# Shaping an antibody Fv around an arginine of a DUF493 protein

An arginine at the start of a helix was the landmark of this site on a bacterial DUF493 domain-containing protein. The binder was an antibody Fv, modelled with loops from both chains gathered around that residue. All structures were computed, and every effect on binding comes from calculation rather than experiment.

Target sequence: MIDTEFRSEERFARLSIAYDTAEEKECVSSHVDSIIAKYARKPEEIYTTKVANGKEVLVIEYHDCDRQTGDIFEEIMKSLNITCCS

Starting Fv: VH: QVQLVQSGAEVKKPGASVKVSCKASGYNFTDYPMHWVRQAPGQGLEWMGETTSVPSMITYNEKFKGKATMTRDTSTSTAYMELSSLRSEDTAVYYCTILPGLDNPFNYWGQGTLVTVSS VL: DIVMTQTPLSLSVTPGQPASISCRSSQSVVNSNGNTLLEWYLQKPGQSPKLLIYKVSNRYSGVPDRFSGSGSGTGFTLKISRVEAEDVGVYYCFQSTFYPLTFGGGTKLEIK

In silico complex, binder last:
């Protein structure tokens, strides 16, 4: 199951995408990379980590309050919901 | 023929809550964010926040965090804004609106909902 | 927050004469990609706001060509080449490039 968490603060926006399987990881990574590549504005941070329950999470951070960052994250979440969750 | 039709005027006492609705028609509801803007009597416009078709993705103006809760129901094409712990300074007209983005020039406003908070 | 300051606060214009409204932001409203989401709205008495100009200088559909917008960085101007009675109301500039999105304080236009 793919789960997402969006967090917006004055100087950063973060999207965290949790997944369970290697197939989900590949789907998430592929779509995130494809979408980010479309934009000149690149994230300051993109990395994987593990959270307390042992799940692997892909984390994407932009360090600004640019409205365009919200549009990029919305596109990512919509794409994952259509492609990786079906 | 895009329309944003808001719920009717409300009169509330301090401490109460109110939930304003905004029913959208004439476009695919999930294609555009919905914004909320307030206007206190005789005052200017103030942006309150933005919802998207992704339920967890909401951006509030910090001034209204804890006061406003913005939600959507895609099955009815309706956006909602709930104001809690109402005070007299929350008296205002509240608008739902679709604002222009980078690639879309679309702009539509609801007719506004007057919320009056008085003892 | 980016503060949008409009001048004048009000103006009274003879029909057929030009009008100019200024909007200045407390910091740049241009993002790292060069995009400037700067808009002008007119709110006529008793009505919802209506978009006139988006992205600094583009007229919204149905807006007469007597309205024009210009500016860059922190300084923006709305011009009305020939004011008409239907132009009465309050004009707001609005930056929607950066969160939180912020309006100017408004400029009331009247006919004298």
């Amino acid at each position: 199951m793919i789960d997402t968490e969006f967090r917006s603060e004055e100087r950063f926006a973060r999207l965290s995408i949790a997944y369970d399987t290697a197939e989900e990881k590949e789907c998430v990574s592929s779509h995130v990379d494809s979408i980010i590549a479309k934009y000149a504005r690149k994230p300051e941070e993109i990395y994987t980590t593990k959270v307390a329950n042992g799940k692997e999470v892909l984390v994407i951070e932009y360090h600004d309050c640019d409205r365009q960052t919200g549009d990029i994250f919305e596109e990512i979440m919509k794409s994952l919901n259509i492609t990786c969750c079906s | 023929q895009v329309q944003l039709v808001q719920s009717g005027a409300e009169v509330k006492k301090p401490g109460a809550s109110v939930k304003v609705s905004c029913k959208a028609s004439g476009y695919n509801f999930t294609d555009y964010p919905m914004h909320w803007v307030r206007q206190a009597p005789g005052q200017g416009l103030e942006w309150m926040g933005e919802t998207t078709s992704v339920p967890s993705m909401i951006t509030y103006n910090e001034k209204f965090k804890g006061k406003a809760t913005m939600t959507r129901d895609t099955s009815t094409s309706t956006a909602y804004m709930e104001l809690s712990s109402l005070r007299s300074e929350d008296t205002a007209v509240y608008y739902c609106t679709i604002l222009p983005g980078l690639d879309n020039p679309f702009n539509y406003w609801g007719q506004g909902t007057l919320v009056t908070v008085s003892s | 927050d980016i503060v949008m300051t409009q001048t004048p606060l009000s103006l009274s214009v003879t029909p057929g004469q030009p009008a100019s409204i200024s909007c200045r932001s407390s910091q740049s409203v241009v993002n790292s990609n060069g995009n400037t989401l700067l808009e002008w709205y007119l709110q006529k008495p008793g009505q919802s706001p209506k978009l006139l100009i988006y992205k600094v200088s583009n007229r919204y559909s149905g807006v007469p060509d007597r309205f024009s917008g210009s500016g860059s960085g922190t300084g923006f101007t709305l011009k009305i080449s020939r004011v008409e009675a239907e132009d009465v109301g309050v004009y707001y500039c609005f930056q929607s490039t950066f969160y939180p999105l912020t309006f100017g304080g408004g400029t009331k236009l009247e006919i004298k």

The prefixes H: and L: mark the binder's heavy and light chains, each numbered sequentially rather than by an antibody scheme. Residues without a prefix belong to the target.

In the starting model, the arginine, R67, received hydrogen bonds from H:P100, L:S96 and L:T97, while L:L37 and L:L101 packed against it. CDR-L3 ran along the preceding C65–D66 loop, and CDR-H2 covered the helix from G70 to K78. Each candidate was made from, and compared with, the best design so far, called the working design.

## R67 and its neighbours

The first candidate, H:G101→F, replaced a CDR-H3 glycine that only grazed R67. Predicted binding was essentially unchanged, and the glycine stayed. The ring packed against R67, Q68 and D71, and L:N31 and L:N35 gained hydrogen bonds to Q68, but L:L37 lost contact with R67. The extra contacts brought no net benefit.

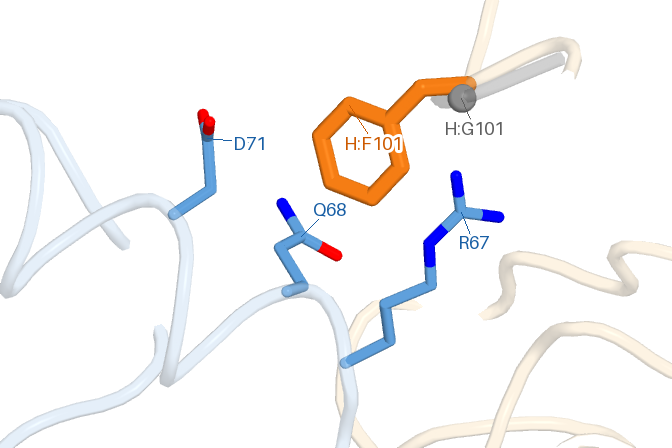
H:G101→F beside R67, Q68 and D71, with the old side chain gray, the new one orange and target residues blue. Throughout, dashed lines are the polar contacts of just the one model drawn; a bond that most other predictions lack is treated as absent in the text.

In CDR-L3, L:Y99→D altered a tyrosine that lay against C65, D66 and R67 and shared a backbone hydrogen bond with C65. The result was a predicted loss, and the substitution was dropped. No reliable pose emerged. Aspartate probably removed useful packing while bringing negative charge close to D64 and D66.

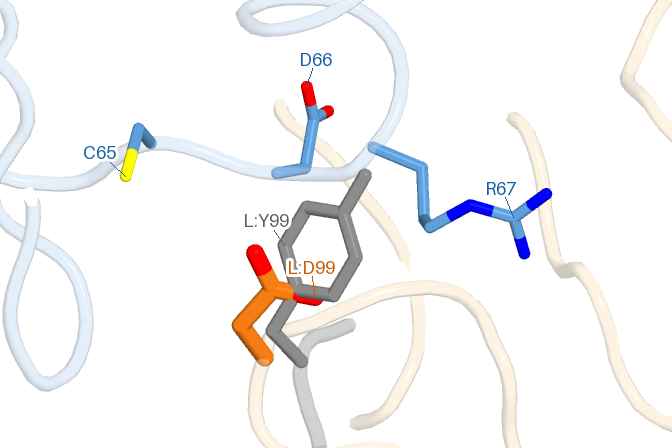
L:Y99→D with C65, D66 and R67.

H:T52→N changed a CDR-H2 threonine in marginal contact with E74. Predicted binding held level, so threonine remained. Asparagine packed against E74 and hydrogen-bonded to it, and H:V54 reached K78. A neutral hydrogen bond to an exposed carboxylate may do little more than replace one made by water.

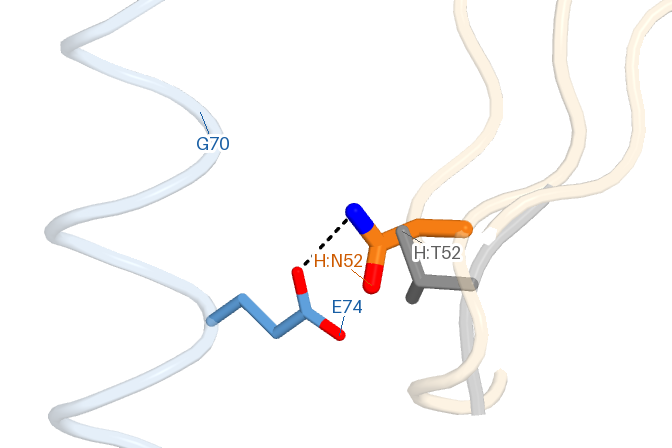
H:T52→N with G70 and E74.

L:F98→T removed a CDR-L3 ring that rested on C65 and D66. This candidate was predicted to bind more weakly and was set aside. Its pose was uncertain, but the short, branched threonine plausibly could not cover the loop as phenylalanine had.

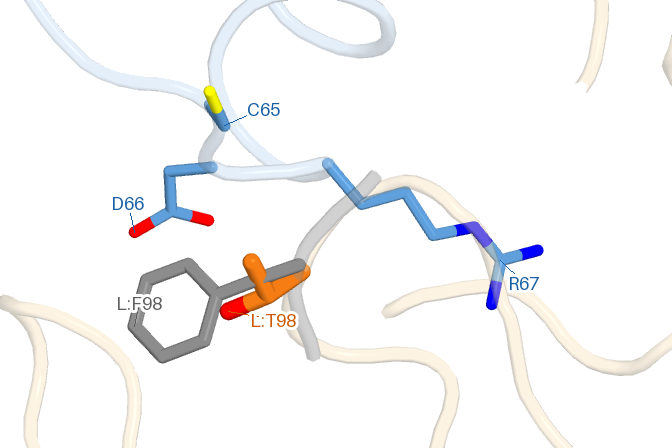
L:F98→T with C65, D66 and R67.

H:G101→D put an acid in place of the glycine at the edge of R67. It made no appreciable difference to predicted binding and was not adopted. Aspartate only brushed the arginine, forming no salt bridge, and L:L37 again lost its contact. Opposite charges evidently needed suitable geometry as well as proximity.

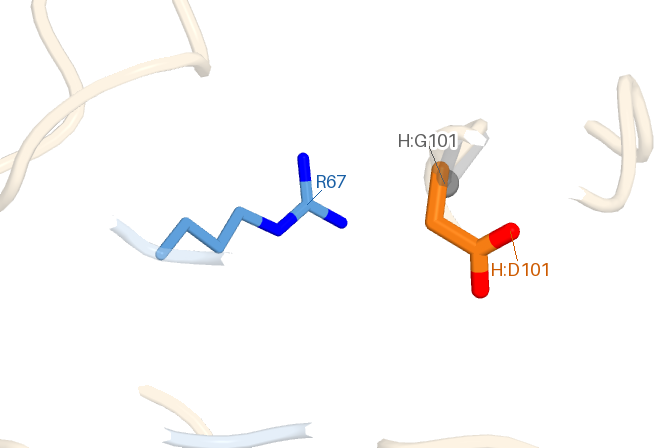
H:G101→D with R67.

L:F98→E + L:L101→M changed both the ring over C65 and D66 and a leucine that packed against R67. Together they gave a predicted loss, and neither was kept. The complex could not be modelled with confidence. Glutamate may have been repelled by D66, or methionine may have fitted R67 less well; the pair left this unresolved.

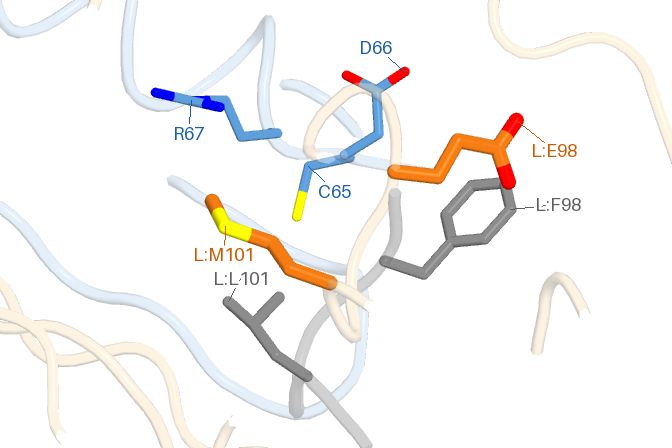
L:F98→E + L:L101→M with C65, D66 and R67.

L:S32→F + L:F98→W enlarged a CDR-L1 serine that skimmed R41, along with the same ring over C65 and D66. Predicted binding weakened, leaving the working design as it was. Again there was no dependable pose. Crowding was a possible cause, though it could not be assigned to either position.

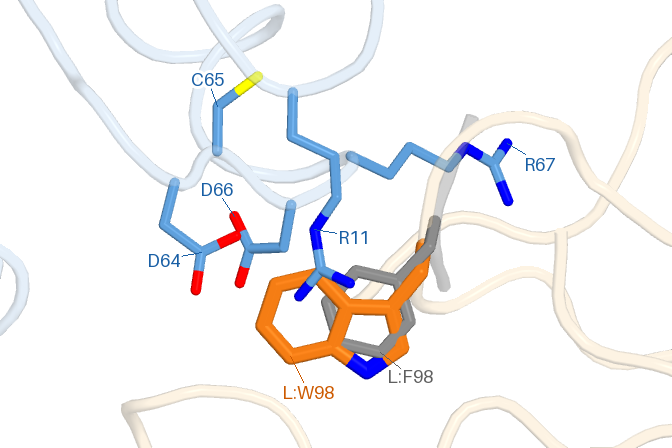
The L:F98→W substitution with R11, D64, C65, D66 and R67.

L:F98→H offered C65 and D66 a smaller, more polar ring than the phenylalanine that lay on them. The candidate was predicted to bind more weakly and was discarded. With no trustworthy pose, the reason remained an inference: aromatic character alone seemed insufficient, and phenylalanine's size and nonpolar face probably mattered.

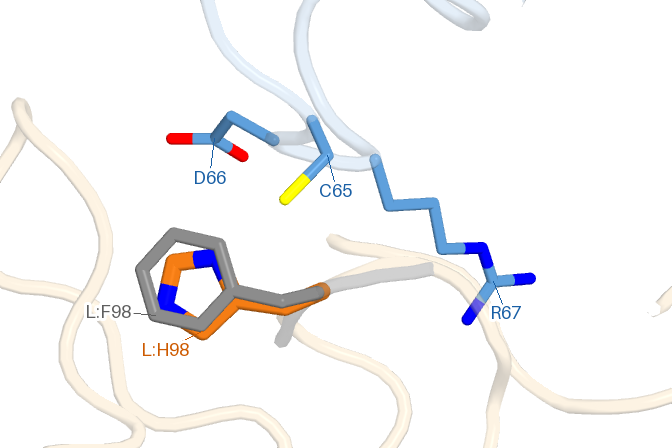
L:F98→H with C65, D66 and R67.

## The light chain and the target's loops

L:N33→D gave a negative charge to a CDR-L1 residue that had hydrogen-bonded to Q68. This candidate was predicted to bind more tightly and became the working design. Aspartate hydrogen-bonded to the backbone of A40 and R41 and packed against A40 and Q68, although L:L37 lost its contact with R67. A carboxylate is a good acceptor for backbone NH groups, which probably helped it engage this second target loop.

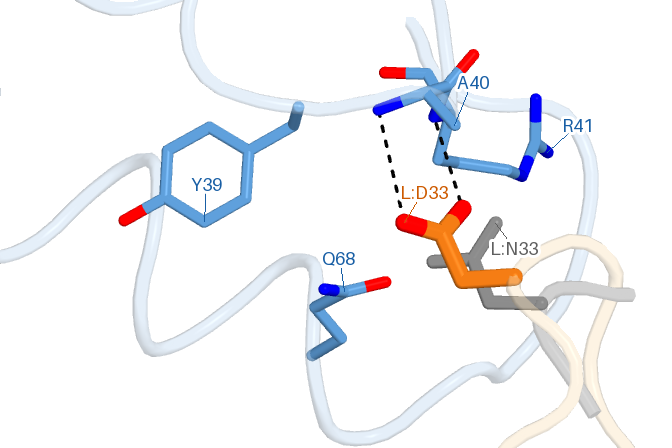
L:N33→D with Y39, A40, R41 and Q68.

L:Y99→R exchanged the tyrosine along C65, D66 and R67 for a long, basic side chain. There was neither a predicted gain nor a loss, and tyrosine was retained. Arginine preserved the backbone bond and packing with C65, adding hydrogen bonds to T69 and the backbone of D64 and D66. Elsewhere, L:D1 came near the similarly charged E10. Unlike aspartate, arginine apparently had the reach and hydrogen-bond donors to make up for the ring.

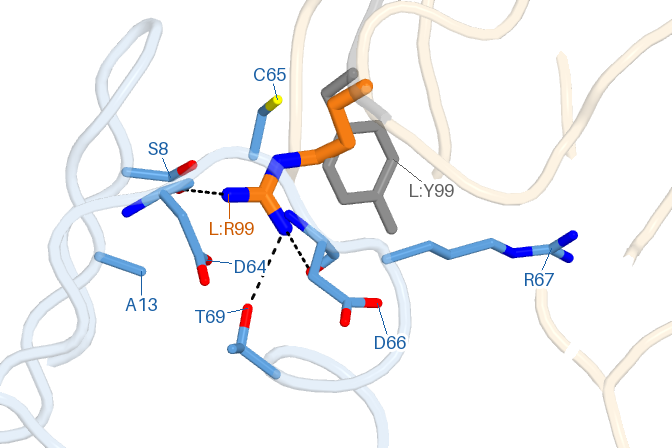
L:Y99→R with S8, A13, D64, C65, D66, R67 and T69.

L:S32→D replaced the serine that lightly touched R41 and D66. A predicted gain followed, and the substitution joined L:D33 in the working design. The new aspartate packed against R41 and formed a salt bridge with it, the likeliest source of the benefit. L:D33 also reached Y39 and H:H35 hydrogen-bonded to R67, while H:M57 lost contact with F73.

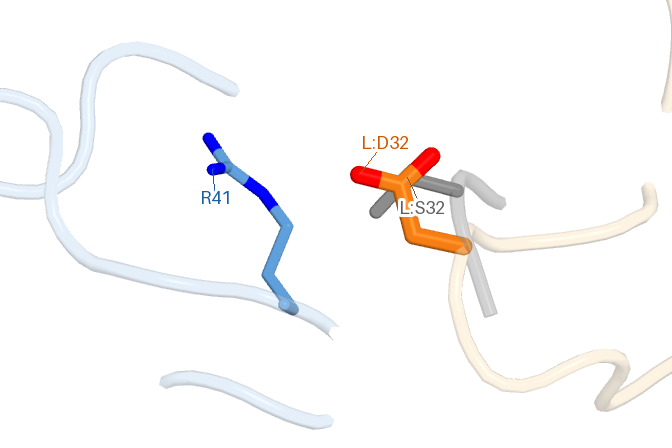
L:S32→D with R41.

## The helix face and its margins

At the base of CDR-H3, H:L99→R replaced a leucine that had only slight contact with R67. The predicted loss was large, and leucine stayed. No credible pose was obtained. A second bulky cation beside the enclosed R67 could have caused both repulsion and crowding, showing how a residue with little direct contact can still be constrained.

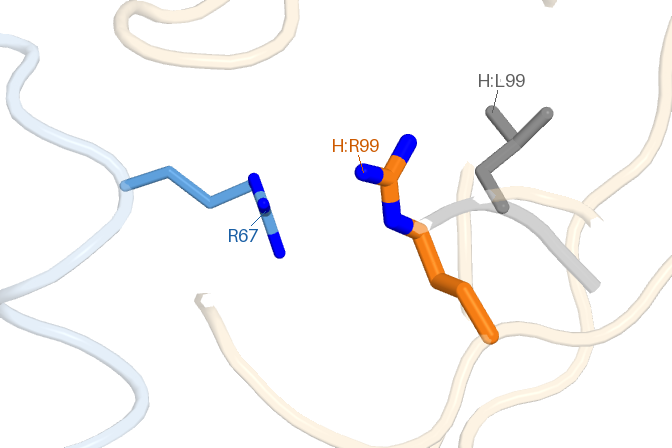
H:L99→R with R67.

H:T59→W + H:F106→E changed positions in CDR-H2 and CDR-H3, neither of which had been in steady contact with the target. The pair was predicted to bind more tightly, and both were carried forward. Tryptophan packed against F6, A13, C65 and G70, whereas H:E106 made no lasting contact. H:V54, H:M57 and H:E62 gained packing on K78, F73 and E10, respectively. The L:D32–R41 salt bridge disappeared, as did hydrogen bonds from H:H35 to R67 and L:N31 to Q68. Covering a nonpolar patch was an attractive explanation, but this candidate alone could not separate the substitutions.

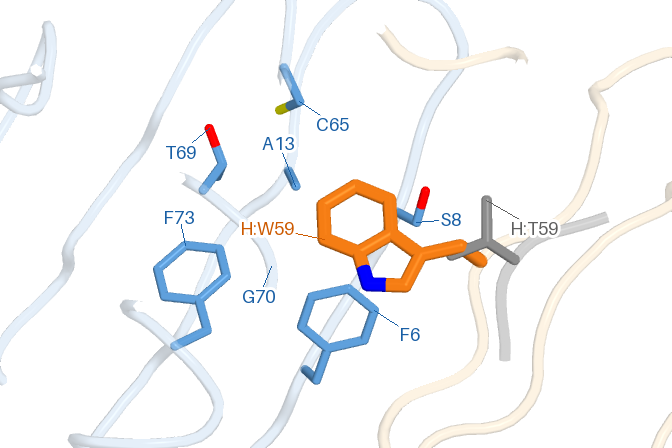
The H:T59→W substitution with F6, S8, A13, C65, T69, G70 and F73.

L:F98→H was then tried in this new setting, where the phenylalanine packed against D66. The candidate was predicted to bind much more weakly and was rejected. Histidine made only glancing contact with D66 and R67, L:N31 lost its hydrogen bond to D66, and packing by H:L102 on R67 and H:V54 on K78 vanished. The restored L:D32–R41 salt bridge and new hydrogen bonds from H:E62 and L:D33 did not compensate. Phenylalanine thus seemed to help seat its neighbours as well as itself.

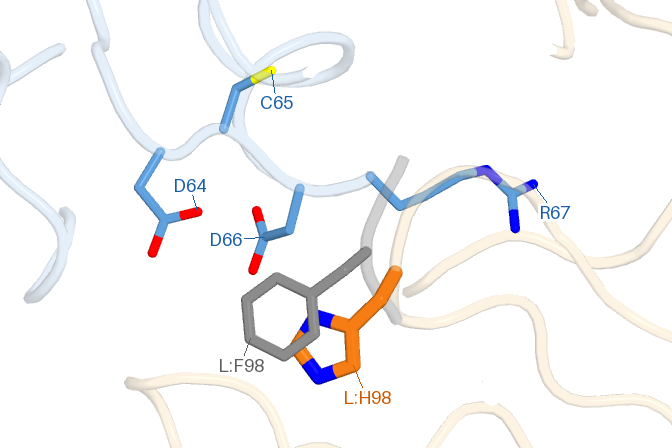
L:F98→H with D64, C65, D66 and R67.

H:W59→T removed the tryptophan lying across F6, A13, C65 and G70 while leaving H:E106 in place. The reversion brought a predicted loss, so tryptophan remained. Threonine scarcely reached S8. H:S53 and H:V54 lost their contacts with K78, and H:K65 its hydrogen bond to the S8 backbone, although the light chain gained contacts with Q68 and C65. This comparison isolated a contribution from tryptophan, probably through burial of nonpolar surface. The effect of H:E106 by itself stayed unknown.

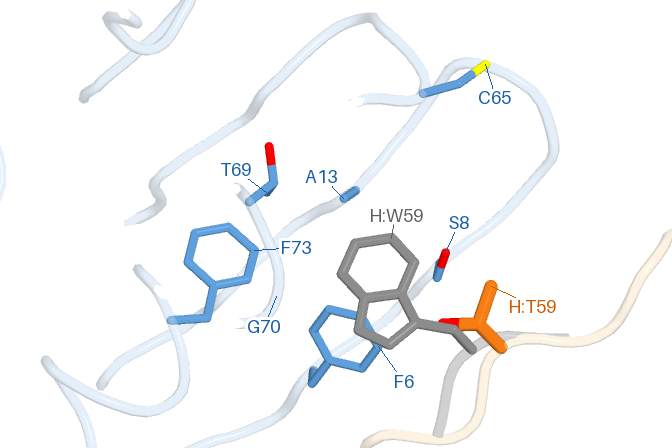
H:W59→T with F6, S8, A13, C65, T69, G70 and F73.

H:T52→R lengthened and charged the threonine at the fringe of E74. It produced a predicted gain and entered the working design. Arginine packed against G70 and E74 and formed salt bridges with D71 and E74, acids about one helical turn apart. It also approached the like charge of R67, but a new salt bridge from H:E50 to R67 may have offset that cost. Length and positive charge probably supplied what asparagine had lacked, though asparagine had been tried in an earlier design.

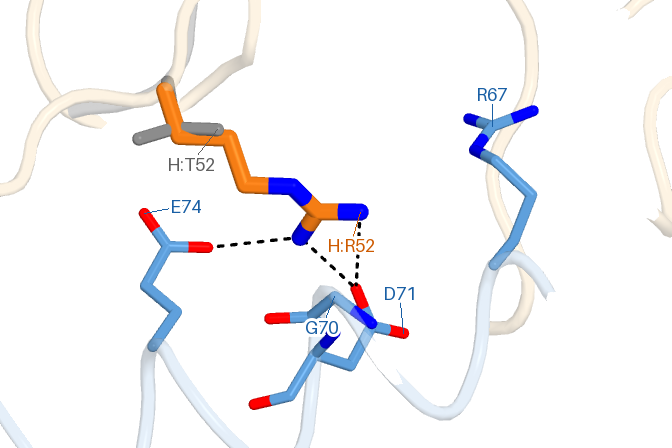
H:T52→R with R67, G70, D71 and E74.

In CDR-L1, L:N35→E replaced an asparagine in faint contact with Q68. Predicted binding stayed about the same, and the substitution was not taken up. Glutamate made no persistent contact with the target, so its charge apparently had no partner.

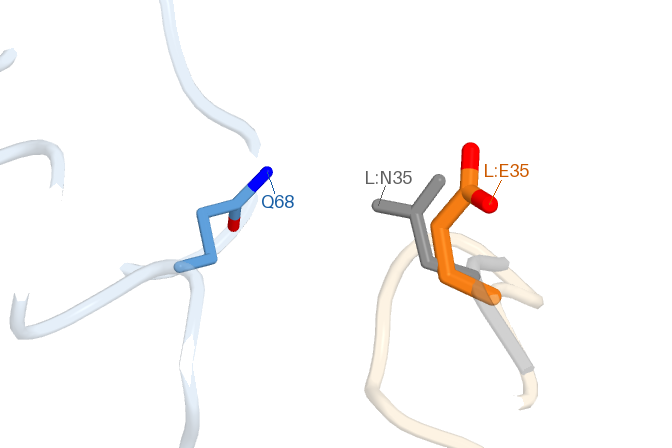
L:N35→E with Q68.

## The assembled interface

The best design overall carried H:T52→R + H:T59→W + H:F106→E + L:S32→D + L:N33→D. It was predicted to bind far more tightly than the starting Fv, and its interface was modelled with confidence.

Final Fv: VH: QVQLVQSGAEVKKPGASVKVSCKASGYNFTDYPMHWVRQAPGQGLEWMGETRSVPSMIWYNEKFKGKATMTRDTSTSTAYMELSSLRSEDTAVYYCTILPGLDNPENYWGQGTLVTVSS VL: DIVMTQTPLSLSVTPGQPASISCRSSQSVVNDDGNTLLEWYLQKPGQSPKLLIYKVSNRYSGVPDRFSGSGSGTGFTLKISRVEAEDVGVYYCFQSTFYPLTFGGGTKLEIK

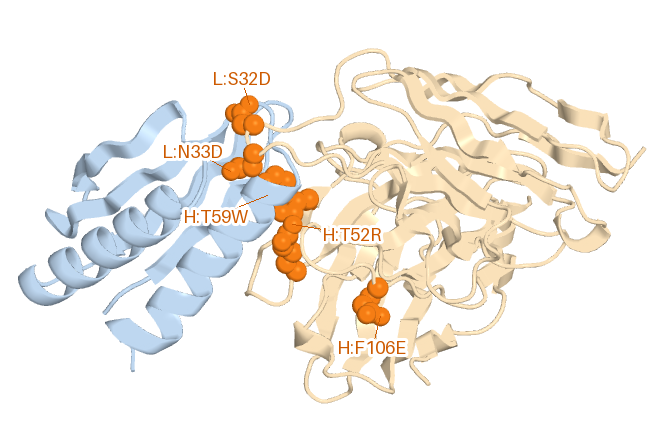
The final complex, with the target pale blue, the binder pale orange and side chains that differ from the start shown as orange spheres.

The predictions favored keeping R67 enclosed by hydrogen bonds from H:P100, L:S96 and L:T97, leucines at H:102, L:37 and L:101, and the acid H:E50. Along C65 and D66, they favored phenylalanine at L:98 and either tyrosine or arginine at L:99, whose backbone bonded to C65.

On the heavy chain, the preferred residues were tryptophan at H:59, covering the patch around F6, A13, C65, G70 and F73 beside H:M57, and arginine at H:52, spanning D71 and E74. In CDR-L1, aspartates at L:32 and L:33 suited the A40–R41 loop. Only L:D33 kept a steady contact there in the final model, so the L:D32 salt bridge was less certain.

The predictions argued against arginine at H:99, aspartate at L:99, a small side chain at H:59 and smaller or more polar replacements for L:F98. The substitutions tried at H:101 and L:35 offered no predicted advantage. Added charge was favored where it could reach a specific partner, and added bulk where it covered nonpolar target surface.